The target is the Helicobacter chaperone ClpB, modelled with this sequence: MNYGLVMELQMIKVIFLEEQAKNAKRISQLDKAIRLCVSQEDAKGAKATRMEQAEYLKWDNLCNRMLMILNRKIRRLGEKDNG

The starting antibody Fv, numbered sequentially along VH and along VL, is: VH: QVQLPESGPRLVKPSETLSLTCSVSGESVSSDDYHWTWIRQHPGKGLEWIGNIFSTGRTLYSPSLKTRLTISIDTSKNQFYLRLNSATAADTAVYYCARVGLDEEDEDFASMIMDVWGQGTTVTVSS VL: DIVMTQSPLSLPVTPGEPASISCRSSQSLLLDPDNSLLDWYLQKPGQSPQLLIYLAYNRASGVPDRFSGSGSGTYFTLKISRVEAEDVGVYYCMQTIQYPYTFGQGTKVEIK

This is the structural model for those sequences.
Amino acid sequence: MNYGLVMELQMIKVIFLEEQAKNAKRISQLDKAIRLCVSQEDAKGAKATRMEQAEYLKWDNLCNRMLMILNRKIRRLGEKDNG
Amino acid sequence: QVQLPESGPRLVKPSETLSLTCSVSGESVSSDDYHWTWIRQHPGKGLEWIGNIFSTGRTLYSPSLKTRLTISIDTSKNQFYLRLNSATAADTAVYYCARVGLDEEDEDFASMIMDVWGQGTTVTVSS
Amino acid sequence: DIVMTQSPLSLPVTPGEPASISCRSSQSLLLDPDNSLLDWYLQKPGQSPQLLIYLAYNRASGVPDRFSGSGSGTYFTLKISRVEAEDVGVYYCMQTIQYPYTFGQGTKVEIK
Repeated sequence: MNYGLVMELQMIKVIFLEEQAKNAKRISQLDKAIRLCVSQEDAKGAKATRMEQAEYLKWDNLCNRMLMILNRKIRRLGEKDNG
Repeated sequence: QVQLPESGPRLVKPSETLSLTCSVSGESVSSDDYHWTWIRQHPGKGLEWIGNIFSTGRTLYSPSLKTRLTISIDTSKNQFYLRLNSATAADTAVYYCARVGLDEEDEDFASMIMDVWGQGTTVTVSS
Repeated sequence: DIVMTQSPLSLPVTPGEPASISCRSSQSLLLDPDNSLLDWYLQKPGQSPQLLIYLAYNRASGVPDRFSGSGSGTYFTLKISRVEAEDVGVYYCMQTIQYPYTFGQGTKVEIK
């Protein structure tokens, strides 16, 4: 009965999973940039780059929370249908 | 009930790899409802988050440990692991594994909470 | 990194009296205007940490009514209305708004 809603929730999950993949790539790029700043003894550059990375880490945390919420909703809809 | 006992060597020599196992019972480590974390507590100090592993196999590590840290999962054994290379005295701590889940009371908005903890295992890094 | 600062670090109490612990964050913990991602944990002697309060003021299952949390944004308070002997241990605040997740230094509550 709720098949369409489950499919909509699955589509929303794909959006957040794609965002996480982008975040993981950007976080990794910024890791490399931070290591470069450290090897060059560029403390100001390292700090600025860590601040940029923090915004992606905050967004990644939000994505993780949203995915957990979506997974729970899908599971609970499946339990009601099996009831 | 869910239980998360930690295990591994209690003494690790400097420069060697610190390796710990969290054995999960009462819940699957591959469940999409949860993800898994390592936390440590230094002698006479507070708690420090080490990192997470998600049901997808993705990991996220504390920046201070990231270059030395690997967290992994074995679904056939229902376990997840901590490996910390190049151990130093600063890595001496009690290590906990914990389960991260959503609070049970909010259908539409939820906080991720560490709702189940292991009993902790003490690791000393010393010659 | 978000720095979490607790006060006091040591809190001797007399059973039956109230206790109060503060926690300050170096950045806002607001997810939205109504929700701050701030949790409180208690580690009793010889035990693992256990969740007391989540989202600044919600009591976890099984936590007595004498525990209450308040605050928003960057300043938070945990109160115990009447301390009991079983409430001794180290109390930690923790933020979950951003990686890495960080804890306060801990507040050791003990009987005078």

Every structure and binding outcome here comes from prediction, and none has been measured.

## Mutant 1

VH D33W replaces a CDR-H1 aspartate that lies against target R75 and forms a salt bridge with it. The mutant scores below the parent sequence, which is retained unless a mutant beats it. Tryptophan still rests on R75 but cannot pair with its charge, suggesting that the salt bridge matters more than added bulk.

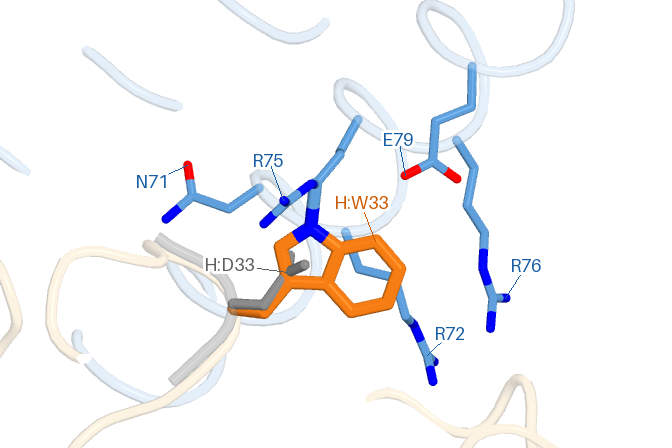
VH D33W near target R72, R75 and R76, with the old side chain gray, the new one orange and target residues blue. Each close-up shows one of several predicted models, with close polar atoms joined by dashes; the discussion ignores those that don't recur across predictions.

## Mutant 2

VL Q98H/Y99N changes two CDR-L3 neighbors: Q98 contacts target K58, while Y99 packs against target L57 and N61 and hydrogen-bonds to N64. Predicted affinity decreases. Histidine only grazes target A54, and asparagine L57, while VL I97 and Y101 lose their hydrogen bonds to target N61. A new salt bridge from VH D32 to target K13 apparently cannot offset this loosening.

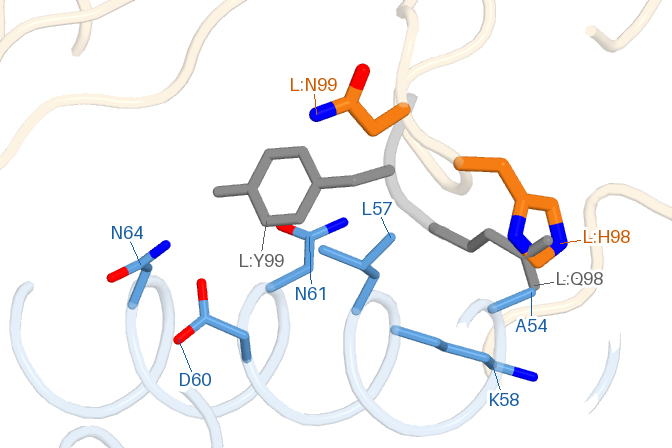
VL Q98H/Y99N beside target A54, L57, K58, N61 and N64.

## Mutant 3

VH D103L/D106P removes two CDR-H3 aspartates, each making a backbone hydrogen bond with target R72. The modelled interface improves, and this becomes the parent sequence. L103 keeps its bond, whereas P106 has no stable contact. Elsewhere, VH L102 gains a backbone bond to R72, VH R58 reaches target Q20, and VL Y99 meets target D60. The loop may settle into a better shape, though neither substitution can be credited alone.

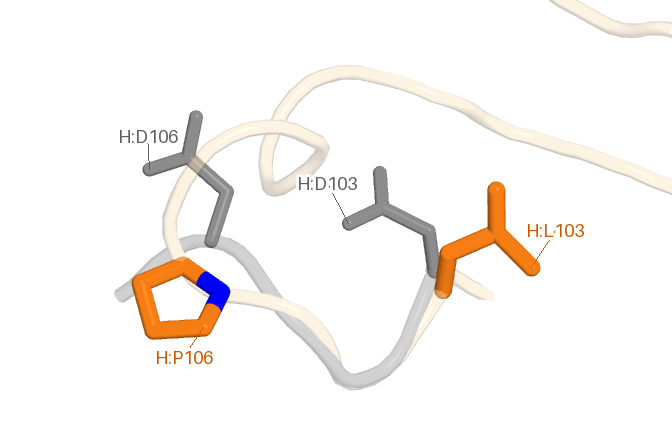
VH D103L/D106P, with no target residue close enough to draw.

## Mutant 4

VH L60N/VL Y99P alters a CDR-H2 leucine that skims target D60 and N64, along with the tyrosine spanning target L57, D60, N61 and N64. The calculation disfavors the pair. Asparagine just brushes N64, and proline retains only L57. VH R58 trades target Q20 for a bond to N64, and VH L102 loses its bond to target R72. Losing the tyrosine's broad coverage is a likely cost.

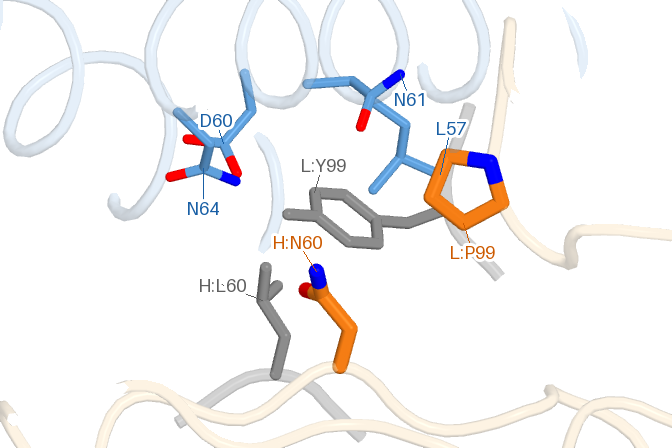
VH L60N/VL Y99P with target L57, D60, N61 and N64.

## Mutant 5

VH F109G/VL Y99H removes a CDR-H3 ring resting on target I69 and changes the same tyrosine. This mutant ranks below the parent sequence. Glycine makes no lasting contact, and histidine only lightly touches the tyrosine's partners. Despite some gains elsewhere, backbone bonds from VH L103 to target R72 and VL T96 to target R65 disappear. Both smaller residues probably leave surface unfilled.

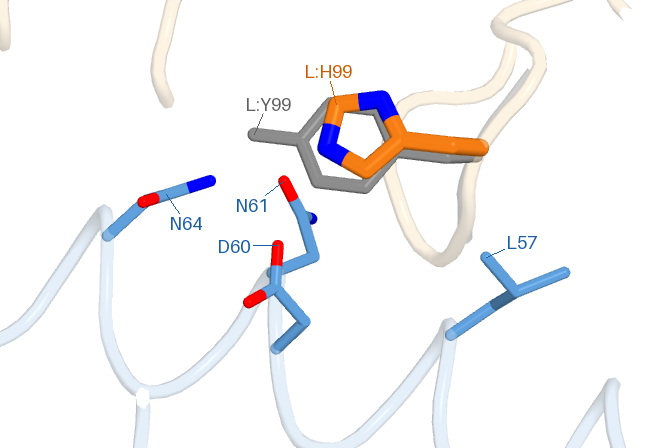
VL Y99H facing target L57, D60, N61 and N64.

## Mutant 6

In VH D32S/R58K, the original D32 pairs with target K13 and holds N71 by packing and a backbone bond. R58, in CDR-H2, touches target Q20 and pairs with D60. Predicted affinity falls. Serine preserves the N71 contacts but not the salt bridge; lysine keeps D60 and bonds to target N64 but leaves Q20. Either loss could be responsible.

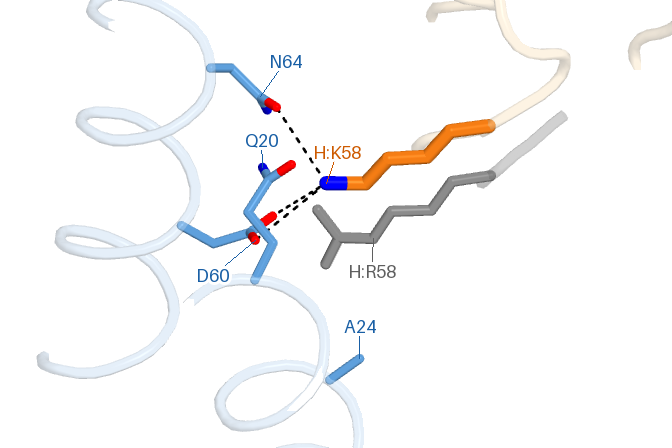
VH R58K among target Q20, A24, D60 and N64.

## Mutant 7

VH D32F/L102P replaces that same aspartate and a CDR-H3 leucine nestled against target M68, I69 and R72. The modelled interface deteriorates. Phenylalanine touches target N71 without the backbone bond or the K13 salt bridge. Proline keeps the backbone bond to R72 but packs only against M68. Polar and hydrophobic losses plausibly both contribute.

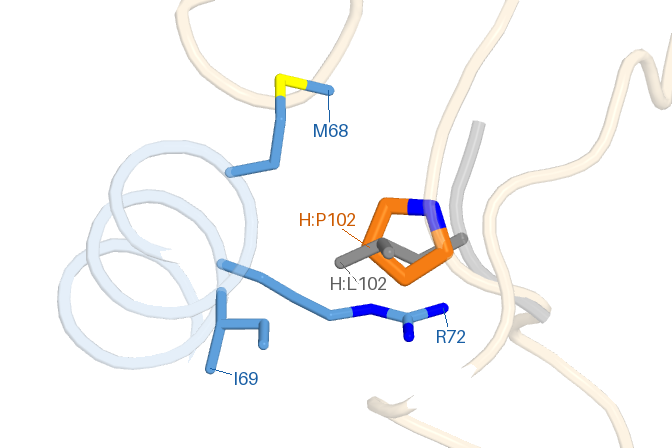
VH L102P beside target M68, I69 and R72.

## Mutant 8

VH M112Q/VL L37D changes two residues that lie against target R65, from CDR-H3 and CDR-L1 respectively; M112 also covers target M68. The mutant scores below the parent sequence. Aspartate forms a salt bridge with R65, and glutamine keeps R65 and bonds to target N61, but leaves M68. Polar groups must shed water to pair, so these bonds may not repay the lost hydrophobic contact.

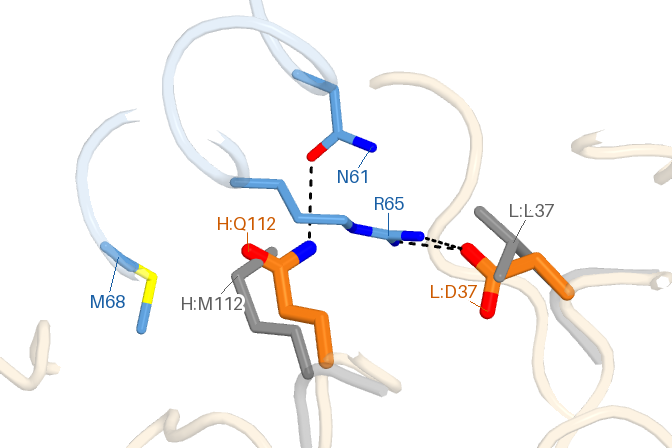
VH M112Q/VL L37D around target N61, R65 and M68.

## Mutant 9

VH H35V/VL Q98L replaces a CDR-H1 histidine lightly touching target M68 and the glutamine against target K58. Predicted affinity decreases sharply. Yet valine packs against M68, and leucine spreads over target A54, L57 and K58. Only the contact between VL Y99 and target D60 is lost, so the contacts do not explain so large a drop.

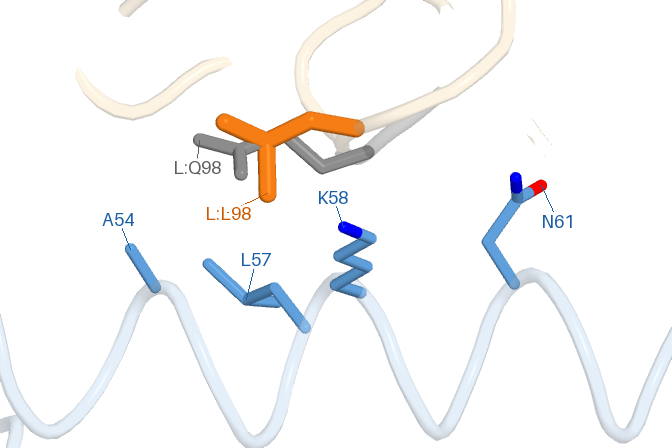
VL Q98L with target A54, L57, K58 and N61.

## Mutant 10

VH M112W/VL I97H changes the methionine over target R65 and M68, and a CDR-L3 isoleucine that contacts target K58 and makes a backbone bond to N61. The pair is disfavored by the calculation. All those contacts survive, and tryptophan adds target N64. Crowding is possible, but the contacts show no clear cause.

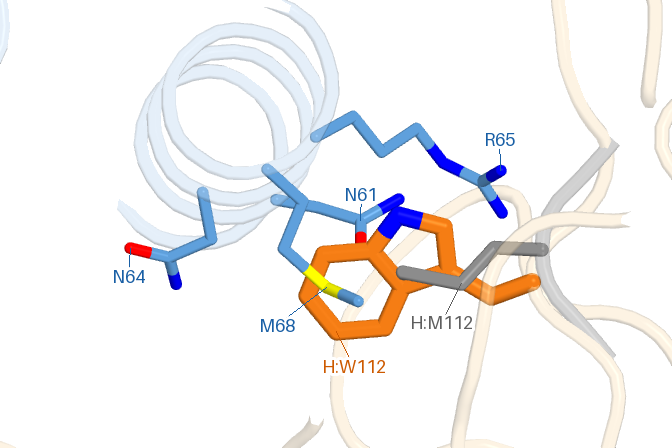
VH M112W against target N61, N64, R65 and M68.

## Mutant 11

VH L103H/VL Y99F replaces the leucine with a backbone bond to target R72 and removes the hydroxyl from the tyrosine bonded to target N64. The modelled interface deteriorates markedly. Histidine only grazes R72, and phenylalanine retains just target N61. VH L102 and VL T96 lose backbone bonds to target R72 and R65, although VH E107 gains one to R72. The hydroxyl may position the whole ring, but the CDR-H3 change could share the blame.

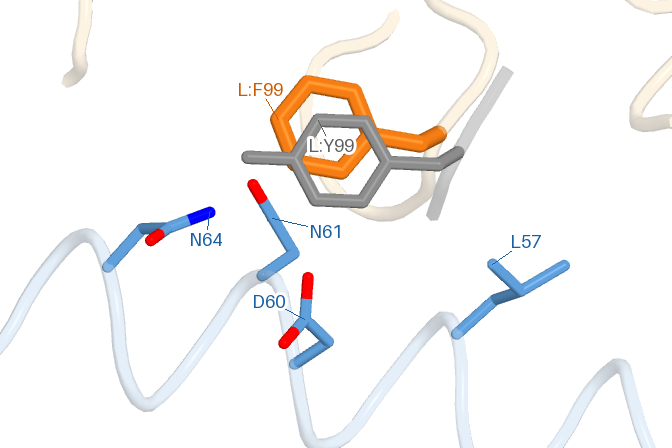
VL Y99F near target L57, D60, N61 and N64.

## Mutant 12

VH L102V/VL Y101T shortens the leucine on target M68, I69 and R72, and a CDR-L3 tyrosine that both touches and hydrogen-bonds to target N61. The result scores far below the parent sequence. Valine keeps M68, I69 and the backbone bond to R72, but no longer packs there. Threonine has no steady partner. Both side chains appear too short for their predecessors' roles.

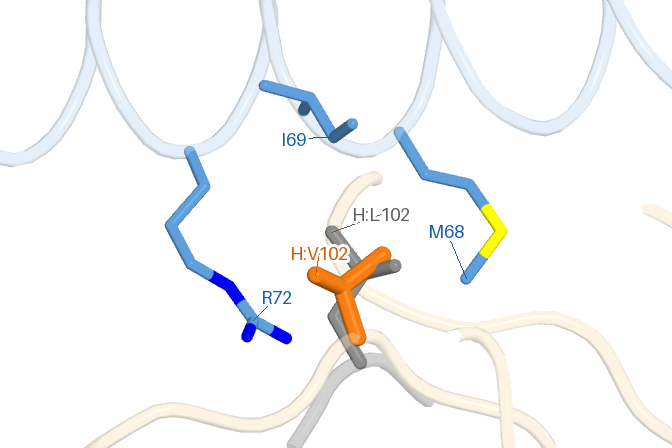
VH L102V with target M68, I69 and R72.

## Mutant 13

VH M112F/VL L37F puts aromatic rings in place of the methionine on target R65 and M68 and the leucine on R65. Predicted affinity declines. These contacts persist, and VH F112 adds target N64, as tryptophan did. The contacts again leave the result unexplained, though a flexible methionine may fit more comfortably than a rigid ring.

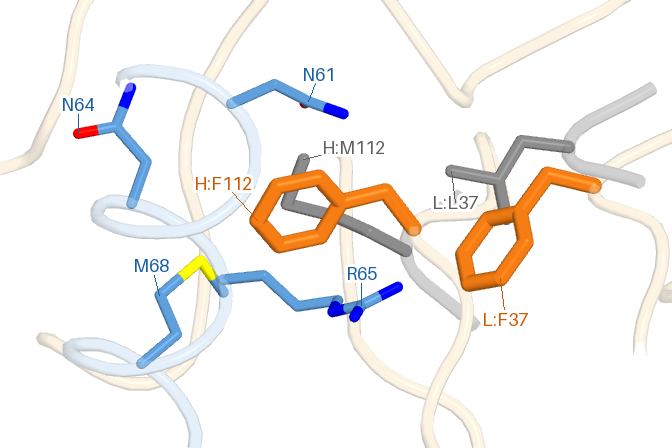
VH M112F/VL L37F beside target N61, N64, R65 and M68.

## Mutant 14

VH F54W/E104I enlarges a CDR-H2 ring lying on target N64 and removes a CDR-H3 glutamate paired with target R76. The calculation strongly disfavors this mutant. No reliable binding arrangement emerges, so new contacts cannot be assigned. An oversized ring and a missing charge are both possible causes.

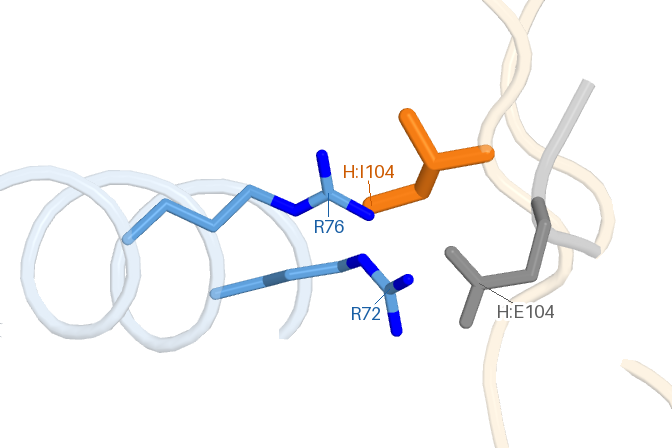
VH E104I with target R72 and R76.

## Mutant 15

VH D33W/VL Y99N combines two earlier substitutions, replacing the aspartate paired with target R75 and the tyrosine bonded to target N64. Predicted affinity drops steeply. The antibody cannot be placed with confidence, perhaps because two separate anchoring points are weakened at once.

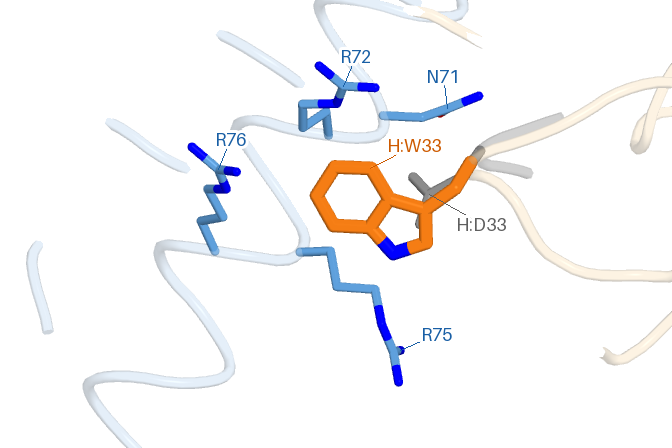
VH D33W with target N71, R72, R75 and R76.

## Mutant 16

VH R58Y/V100I changes the arginine that touches target Q20 and pairs with D60, plus a CDR-H3 valine that grazes target M68. Predicted affinity increases, and both substitutions enter the parent sequence. Tyrosine hydrogen-bonds to D60 and packs against both Q20 and target A24, while isoleucine still only brushes M68. A ring that adds packing while keeping a polar link is the likelier explanation, although it is not tested alone.

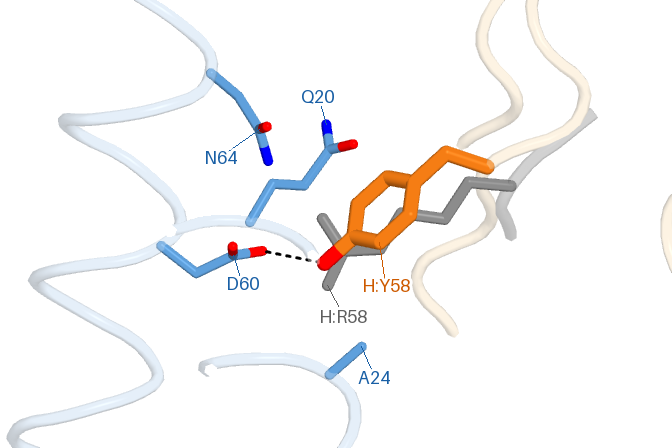
VH R58Y among target Q20, A24, D60 and N64.

## Mutant 17

VH L60I swaps the leucine that skims target D60 and N64 for its isomer. The mutant scores above the parent sequence and replaces it. Isoleucine lightly touches target I27, L57 and D60, while VH F109 loses contact with target M66. Branching closer to the backbone may suit the hydrophobic I27 and L57, though such faint contacts make this tentative.

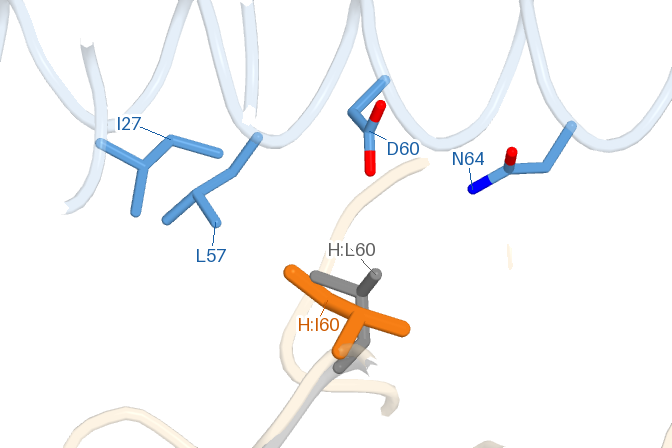
VH L60I near target I27, L57, D60 and N64.

## Mutant 18

VH M112D/VL Y99L replaces the methionine on target R65 and M68 and the tyrosine across target L57, D60, N61 and N64. The modelled interface deteriorates, and the antibody shifts position. Aspartate pairs with R65 and bonds to N61 but leaves M68; leucine contacts target L57, K58 and N61 without bonding to N64. VH D33 switches from target R75 to R72, while VH D32 takes over R75. The new charge pairs seemingly cannot make up for the original fit.

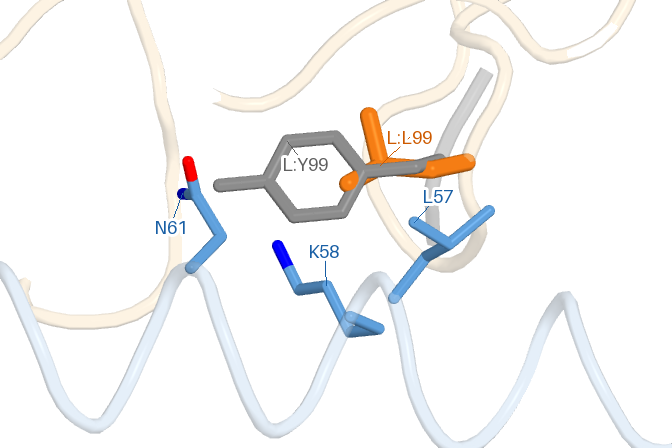
VL Y99L near target L57, K58 and N61, with the old binder laid onto the new pose.

## What the predictions favor

The best design is mutant 17, carrying VH R58Y/L60I/V100I/D103L/D106P with VL unchanged. It scores far above the start, and its interface is predicted with confidence.

Its sequence is: VH: QVQLPESGPRLVKPSETLSLTCSVSGESVSSDDYHWTWIRQHPGKGLEWIGNIFSTGYTIYSPSLKTRLTISIDTSKNQFYLRLNSATAADTAVYYCARIGLLEEPEDFASMIMDVWGQGTTVTVSS VL: DIVMTQSPLSLPVTPGEPASISCRSSQSLLLDPDNSLLDWYLQKPGQSPQLLIYLAYNRASGVPDRFSGSGSGTYFTLKISRVEAEDVGVYYCMQTIQYPYTFGQGTKVEIK

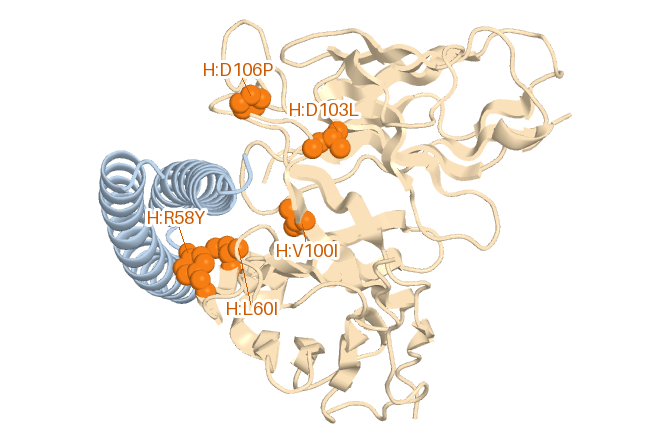
The whole final complex, with the target pale blue, the binder pale orange and side chains that differ from the start as orange spheres.

The predictions favor a binder that combines polar anchors with hydrophobic packing along the target's helical surface. In VL, they favor tyrosines at 99 and 101, bonding to target N64 and N61, supported by backbone bonds from T96 and I97 to N61. In VH, they favor leucine at 102 and methionine at 112 around target M68, with H35 and F54 retained. Aspartate at VH 33 pairs with target R75, VH D32 holds target N71, and framework VH K66 pairs with target D31.

The predicted gains come from CDR-H2 and CDR-H3: tyrosine at VH 58 together with isoleucine at 100, isoleucine at 60, and leucine at 103 together with proline at 106. Because most substitutions come in pairs, only the preferences at VH 33 and 60 are isolated.

With that caution, the calculations argue against removing the charge at VH 33, replacing VL Y99, shortening VH L102 or VL Y101, or making VH 112 polar or aromatic. They also strongly disfavor VH H35V/VL Q98L and VH F54W/E104I. An extra contact or salt bridge does not by itself raise predicted affinity; the favored changes adjust the fit while leaving the central anchors in place.